Editing a Nanobody Against a Probable Fe(2+)-Trafficking Protein

The surface covered by this nanobody, on a probable Fe(2+)-trafficking protein from Pseudomonadota, comprised a proline-rich loop, the face of a helix, and a further loop leading into an arginine-bearing helix. Every structure and binding outcome described here was computed, and none was measured.

Target sequence: MSRTVFCRKHQQELEGLERPPFPGPAGEDVFNNISRQAWDEWTAHQTRLINEKRLNTMDKEARKYLTEQRTKFLSGDDYDKAEGYVPEKN

Starting nanobody: QVQLQESGGGLVQAGGSLRLSCAASGGLFHIYDMAWFRQAPGKAREFAAGIRSSDGSTDYEDSVKGRFTISRDNAKNTMYLQMNSLKPEDTAVYYCAAGPNIDTDNLGYEGAYNYWGKGTQVTVSS

Modelled complex:
């Protein structure tokens, strides 16, 4: 069962997530305002950040960094680019 | 980007064993937490087993604990579920799932997994 949200990142109506990606107010915000496409893009970017910066995802400082980067990425603000990140272009 | 493909399902007699595999492609497999979820006919999909990327620790749903063993081989980009002492109530479609899962400590939180396989049928006859 798919649902549509007005995606804050892409500024259009797009397929949303089926449930919050994590519990709590921040997860509910993503559920209501971020498309599946944007969330998947963030997940791919997060994965590359973890790999390139050799982050231990159980480390509190690493989780704080990733949370800050998630906020910037999903709002369209300046975020740290991963080495292999290539924006869609022709 | 990550694609998951399950294999190893089939029909087995009660008390028998099966080993499921989940092959991953298209991403940095070693970074992802991975899990098996299962869905019996007419029921909600439920967590069966999970394994953390960070330290290899595992968690199991109570009804499968001691009978199922999850493992991963990062060199082969593959996760496994060894299922022993199978019971008819284990009959379900088994899905593998993957995600970085940094926003919750609960391996069984379905929403944390971005990537899912299409499922493999396991049928346990009495």

Residues are numbered sequentially along each chain, without an antibody numbering scheme. The nanobody's first binding loop, CDR1, lay against the target's Thr47, Ile50 and Asn51, and CDR2 met the target's Met58. CDR3 stretched from the helices to the proline-rich loop, forming salt bridges with the target's Arg19, Arg63 and Arg70. Each variant was made from, and compared with, the best design so far, called the template. All edits were in the nanobody.

The first variant changed tyrosine 109 to phenylalanine and glycine 111 to alanine, both in CDR3. Predicted binding was greatly reduced. Tyr109 had covered the target's Pro21, Phe22 and Pro23 and hydrogen-bonded to the backbone of Pro20. Phenylalanine lacks the hydroxyl for such a bond, and alanine may have crowded the loop, but no reliable complex emerged to distinguish these possibilities.

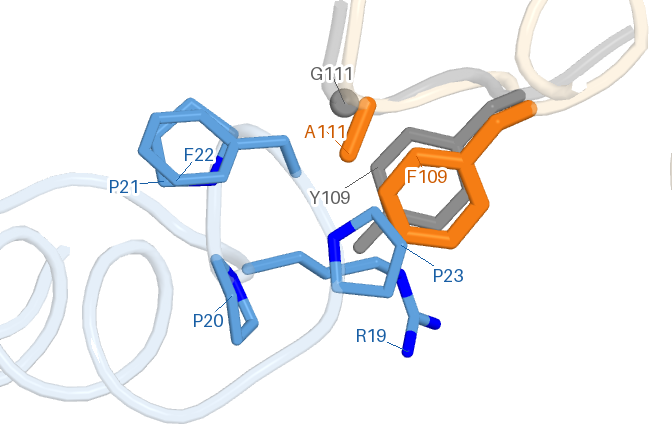
Tyrosine 109 to phenylalanine and glycine 111 to alanine beside target residues Arg19 to Pro23, with old side chains gray, new ones orange and the target blue. Throughout, dashed lines are the polar contacts of just the one model drawn; the text goes by what most predictions agree on, which may be fewer bonds.

Next, CDR3 took aspartate 103 to tryptophan, glutamate 110 to tyrosine and asparagine 114 to tyrosine. The predicted effect was negative. Trp103 reached widely, contacting the target's Trp39, Trp42 and Leu66 among others. However, the salt bridges to the target's Arg70 and Arg19 disappeared, as did the hydrogen bond to its Thr43. Aromatic bulk apparently could not replace these polar pairings.

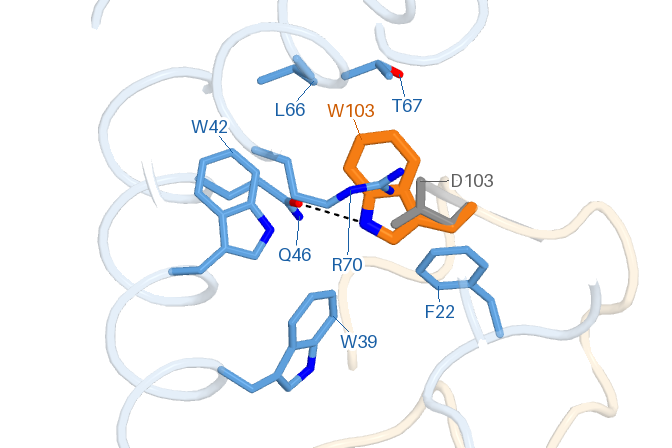
Aspartate 103 to tryptophan among the target's Phe22, Trp39, Trp42, Gln46, Leu66 and Arg70.

A variant combining isoleucine 31 to glutamate, isoleucine 102 to histidine and glycine 111 to tryptophan was predicted to bind far worse. Its placement was uncertain. Ile31 in CDR1 had rested on the target's Ile50, and Ile102 in CDR3 on its Leu66, hydrophobic partners that probably disfavor polar replacements. Tryptophan also added bulk beside the proline-rich loop.

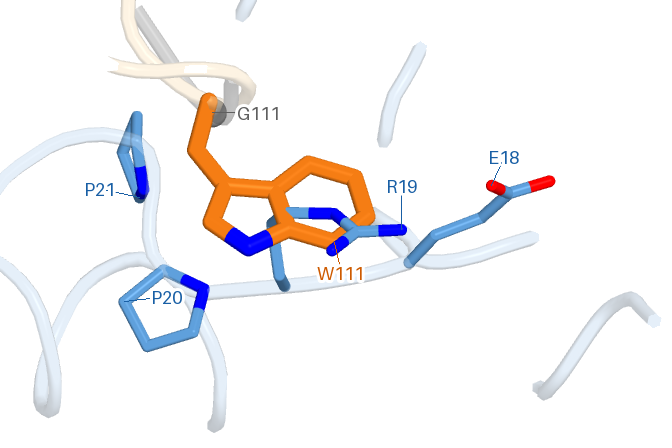
Glycine 111 to tryptophan, laid onto the template's pose, beside the target's Glu18 to Pro21.

Aspartate 105 to proline, alone in CDR3, was predicted to be strongly deleterious. No dependable pose was found. Proline cannot keep the salt bridge to the target's Arg63, and its ring may also have distorted the nanobody's backbone.

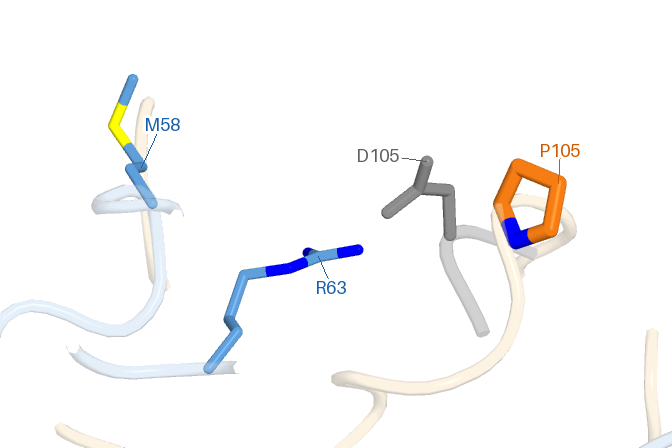
Aspartate 105 to proline near the target's Met58 and Arg63.

With serine 54 to alanine in CDR2, predicted binding was improved. Both residues lay against the target's Met58, whose nonpolar side chain plausibly prefers a methyl group to a hydroxyl. Elsewhere, the target's Gln46 lost contact with the nanobody's Ile102 but gained a hydrogen bond to the backbone of its Pro100. This variant became the template.

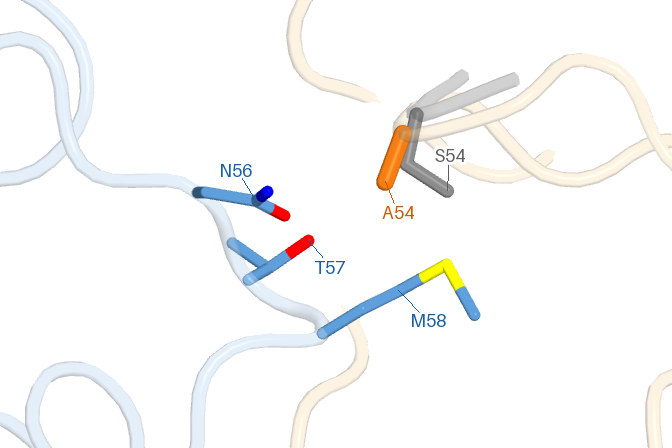
Serine 54 to alanine beside the target's Asn56, Thr57 and Met58.

Serine 53 to lysine in CDR2, paired with isoleucine 102 to proline, had a large negative predicted effect. Lys53 reached the backbone of the target's Leu55, and Pro102 retained contact with the target's Thr57 and Leu66. Yet CDR1 lost some packing on the target's Thr47 and Ile50, suggesting that the nanobody had shifted.

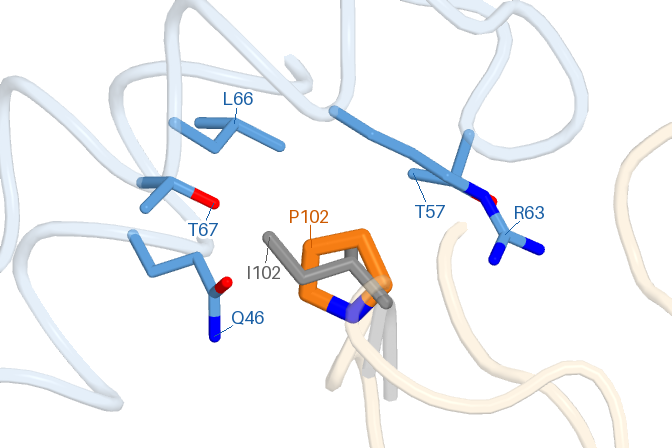
Isoleucine 102 to proline among the target's Gln46, Thr57, Arg63, Leu66 and Thr67.

In CDR1, leucine 28 to isoleucine and histidine 30 to tyrosine gave a variant predicted to bind better. Ile28 kept leucine's contacts with the target's Thr47 and Asn51. Tyr30 preserved histidine's hydrogen bond to that asparagine and also leaned against it, perhaps improving the fit. Both edits were carried forward, their separate contributions unknown.

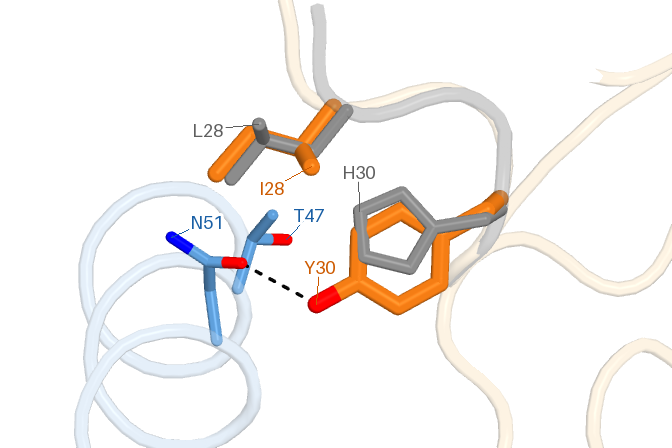
Leucine 28 to isoleucine and histidine 30 to tyrosine against the target's Thr47 and Asn51.

When CDR3 received asparagine 101 to serine, predicted binding was sharply reduced. Asn101 had only grazed the target's Thr57, and serine made no lasting contact. The nanobody's Tyr30 and Pro100 lost some packing, while its Asn114 gained a hydrogen bond to the target's Asp40. These shifts hardly explain so large a loss.

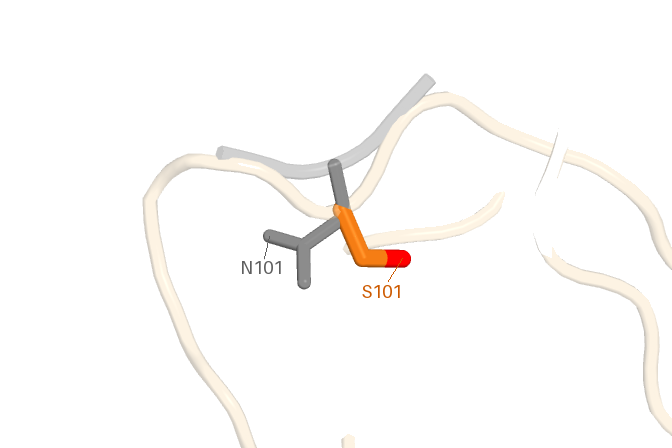
Asparagine 101 to serine, with no target residue close enough to draw.

The next variant combined proline 100 to leucine, asparagine 101 to serine and asparagine 106 to aspartate, all in CDR3. The predicted effect was positive. Leu100 kept proline's packing on the target's Gln46, though not its backbone hydrogen bond or its contact with the target's Thr43. Ser101 hardly met the target, and Asp106 stayed clear. The nanobody's Ile102 and Thr104 gained packing on the target's Arg63 and Pro23, respectively. Removing proline may have let the loop resettle, and the effect of Ser101 evidently depended on its neighbors. All three edits entered the template.

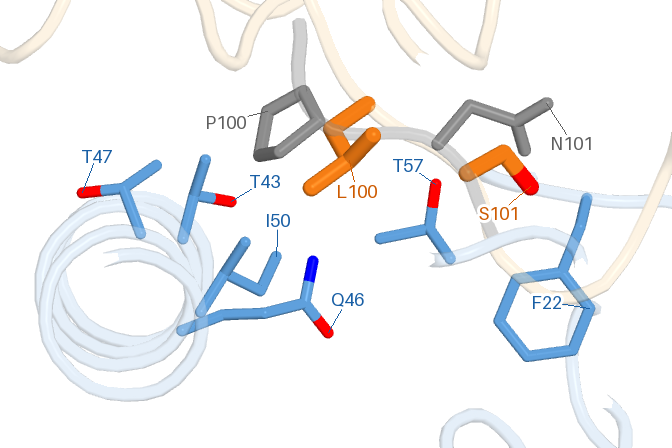
Proline 100 to leucine and asparagine 101 to serine near the target's Phe22, Thr43, Gln46 and Thr57.

Glycine 111 to asparagine with asparagine 114 to arginine was predicted to bind much worse. Asn111 pressed on the target's Arg19, while the nanobody's Glu110 lost its packing there. Arg114 exchanged hydrogen bonds to the target's Asp40 and Thr43 for a salt bridge with Asp40, but approached the target's Arg36, where like charges probably repelled.

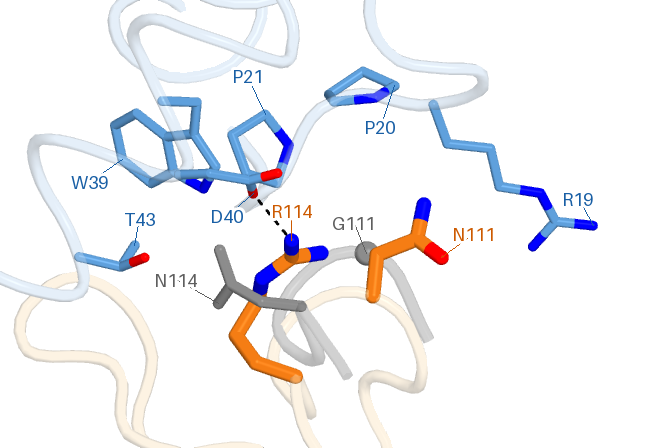
Glycine 111 to asparagine and asparagine 114 to arginine near the target's Arg19, Trp39, Asp40 and Thr43.

For leucine 100 to glutamine with threonine 104 to alanine, predicted binding was reduced. Gln100 bonded to the target's Gln46 through its backbone but lost leucine's packing, and position 104 moved its contact from the target's Pro23 to Phe22. Either loss of side-chain contact could have been responsible.

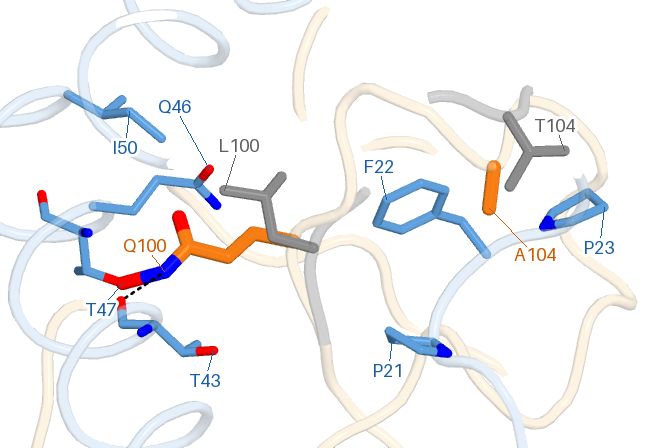
Leucine 100 to glutamine and threonine 104 to alanine near the target's Phe22, Pro23 and Gln46.

Isoleucine 28 to serine in CDR1 was predicted to be deleterious. The short, polar serine scarcely reached the target's Thr47 and Asn51, which both leucine and isoleucine had covered. This site appeared to need hydrophobic bulk.

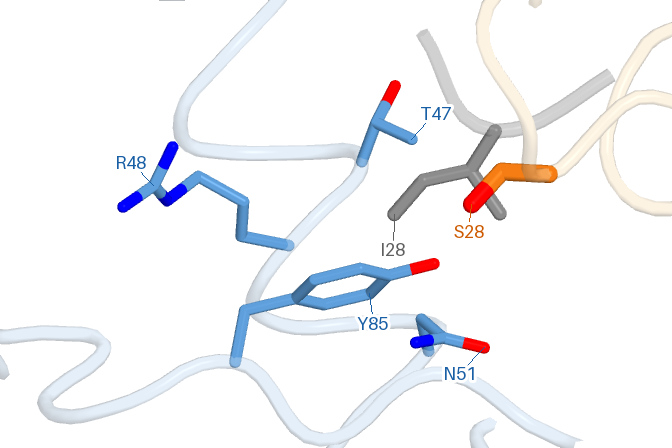
Isoleucine 28 to serine beside the target's Thr47, Arg48 and Asn51.

Leucine 100 to glutamine, this time with isoleucine 102 to alanine, had a negative predicted effect. Gln100 hydrogen-bonded to the target's Gln46 and Thr47, but Ala102 gave up isoleucine's close packing on the target's Arg63, Leu66 and Thr67. The new bonds seemingly did not make up for the lost nonpolar surface.

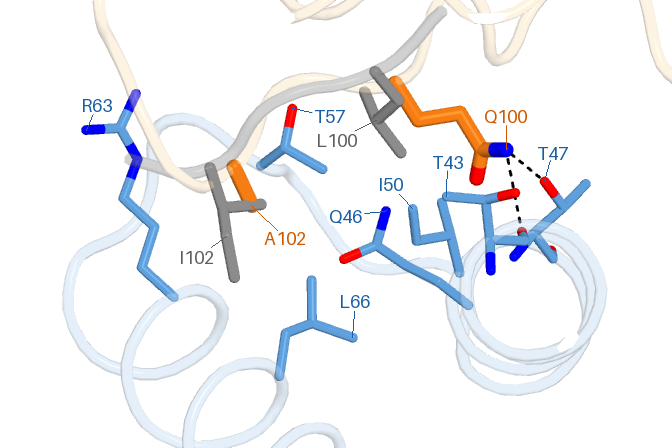
Leucine 100 to glutamine and isoleucine 102 to alanine near the target's Gln46, Thr47, Arg63 and Leu66.

After arginine 52 to serine in CDR2, the nanobody was predicted to bind worse. Arginine had lain against the target's Met58, presumably using its long carbon chain, and serine fell short of it.

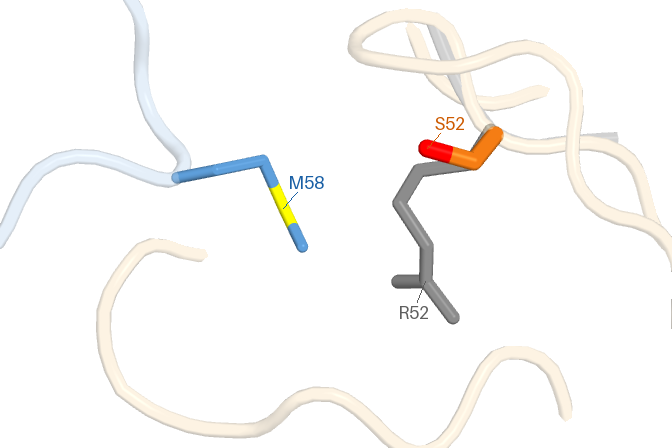
Arginine 52 to serine near the target's Met58.

Aspartate 55 to serine in CDR2 and glycine 111 to isoleucine together greatly reduced predicted binding. The variant could not be placed with confidence. Asp55 had touched the target's Met58, and branched isoleucine may not have fitted beside the proline-rich loop, but neither cause was isolated.

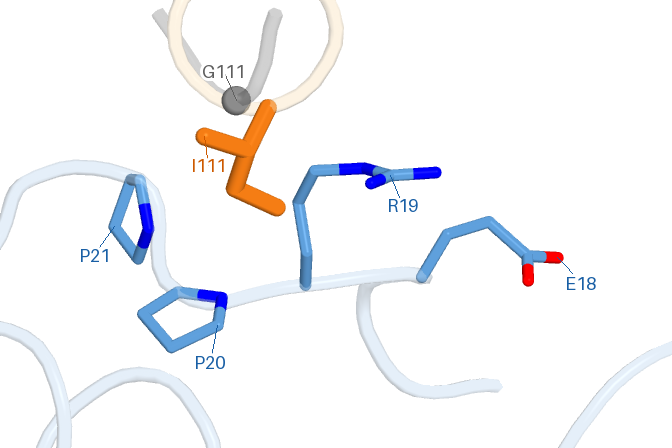
Glycine 111 to isoleucine, laid onto the template's pose, beside the target's Glu18 to Pro21.

On its own, tyrosine 109 to serine was predicted to be highly deleterious. Serine lost both the packing along the target's Pro20 to Pro23 and the hydrogen bond to that loop's backbone. A hydroxyl was apparently of little use without the ring to extend it and cover the prolines.

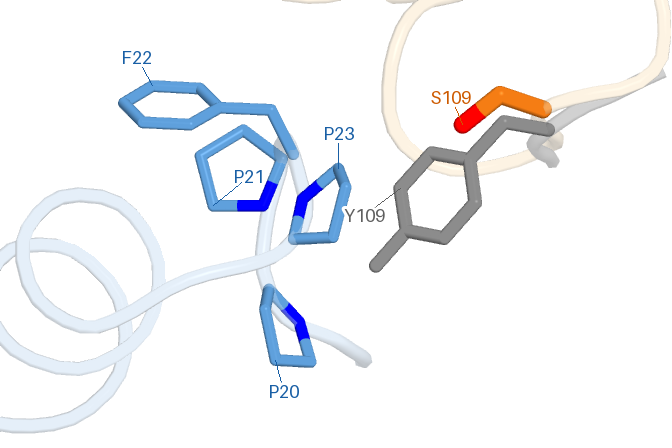
Tyrosine 109 to serine beside the target's Pro20 to Pro23.

The predicted effect of isoleucine 102 to proline with glycine 111 to asparagine was strongly negative. Pro102 kept contact with the target's Leu66 but left its Arg63 and Thr67. Although Asn111 bonded to the backbone of the target's Arg19, the nanobody's Ile28 and Ile31 drew away from the target's Thr47, suggesting a disturbance across the interface.

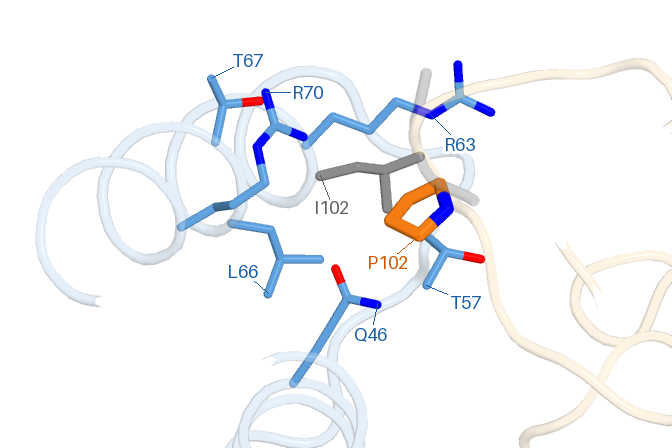
Isoleucine 102 to proline among the target's Gln46, Arg63, Leu66 and Thr67.

A variant with arginine 52 to serine, alanine 112 to proline and asparagine 114 to arginine was predicted to bind far worse. Ser52 again missed the target's Met58, and Arg114 again paired with the target's Asp40 while nearing its Arg36. Pro112, like alanine, only brushed the target's Pro21, but the nanobody's Tyr109 lost its packing there. Several penalties may have accumulated.

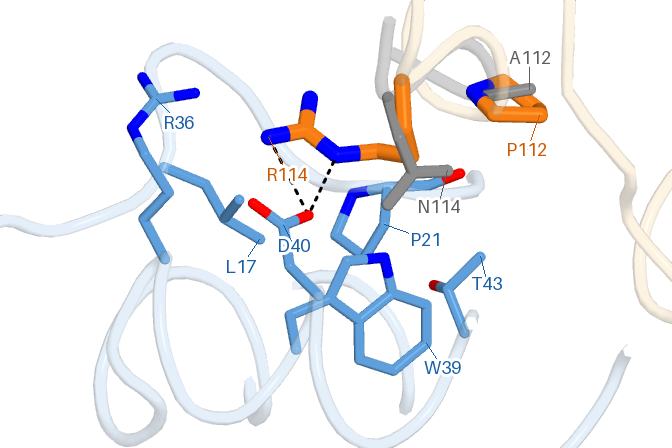
Alanine 112 to proline and asparagine 114 to arginine near the target's Pro21, Arg36, Asp40 and Thr43.

The best design was the template carrying Ile28, Tyr30, Ala54, Leu100, Ser101 and Asp106. It was predicted to bind far better than the starting nanobody, with a confidently modelled interface.

Final nanobody: QVQLQESGGGLVQAGGSLRLSCAASGGIFYIYDMAWFRQAPGKAREFAAGIRSADGSTDYEDSVKGRFTISRDNAKNTMYLQMNSLKPEDTAVYYCAAGLSIDTDDLGYEGAYNYWGKGTQVTVSS

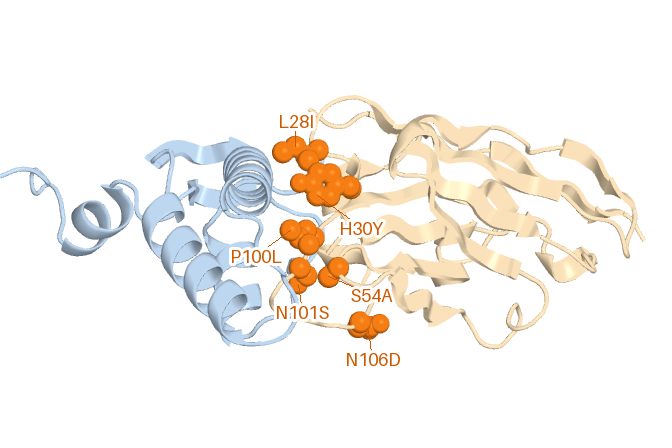
The final complex, with the target pale blue, the nanobody pale orange and side chains differing from the start as orange spheres.

Against the target's helices, the predictions favored branched hydrophobic side chains at nanobody positions 28, 31, 100 and 102, with tyrosine at 30 bonding to the target's Asn51. The target's Met58 suited a long side chain at 52 and alanine at 54, and its proline-rich loop suited tyrosine at 109. Acidic residues at 103, 105 and 110 complemented the target's arginines, and neutral asparagine at 114 bonded to its Asp40 and Thr43.

The predictions disfavored shortening residues 28, 52 or 109, proline at 105, and serine at 101 without accompanying loop edits. Proline at 102, arginine at 114 and every replacement tried for glycine 111 also fared poorly, though only in combination with other edits. New contacts were generally predicted to be a poor exchange for existing packing and charge pairs.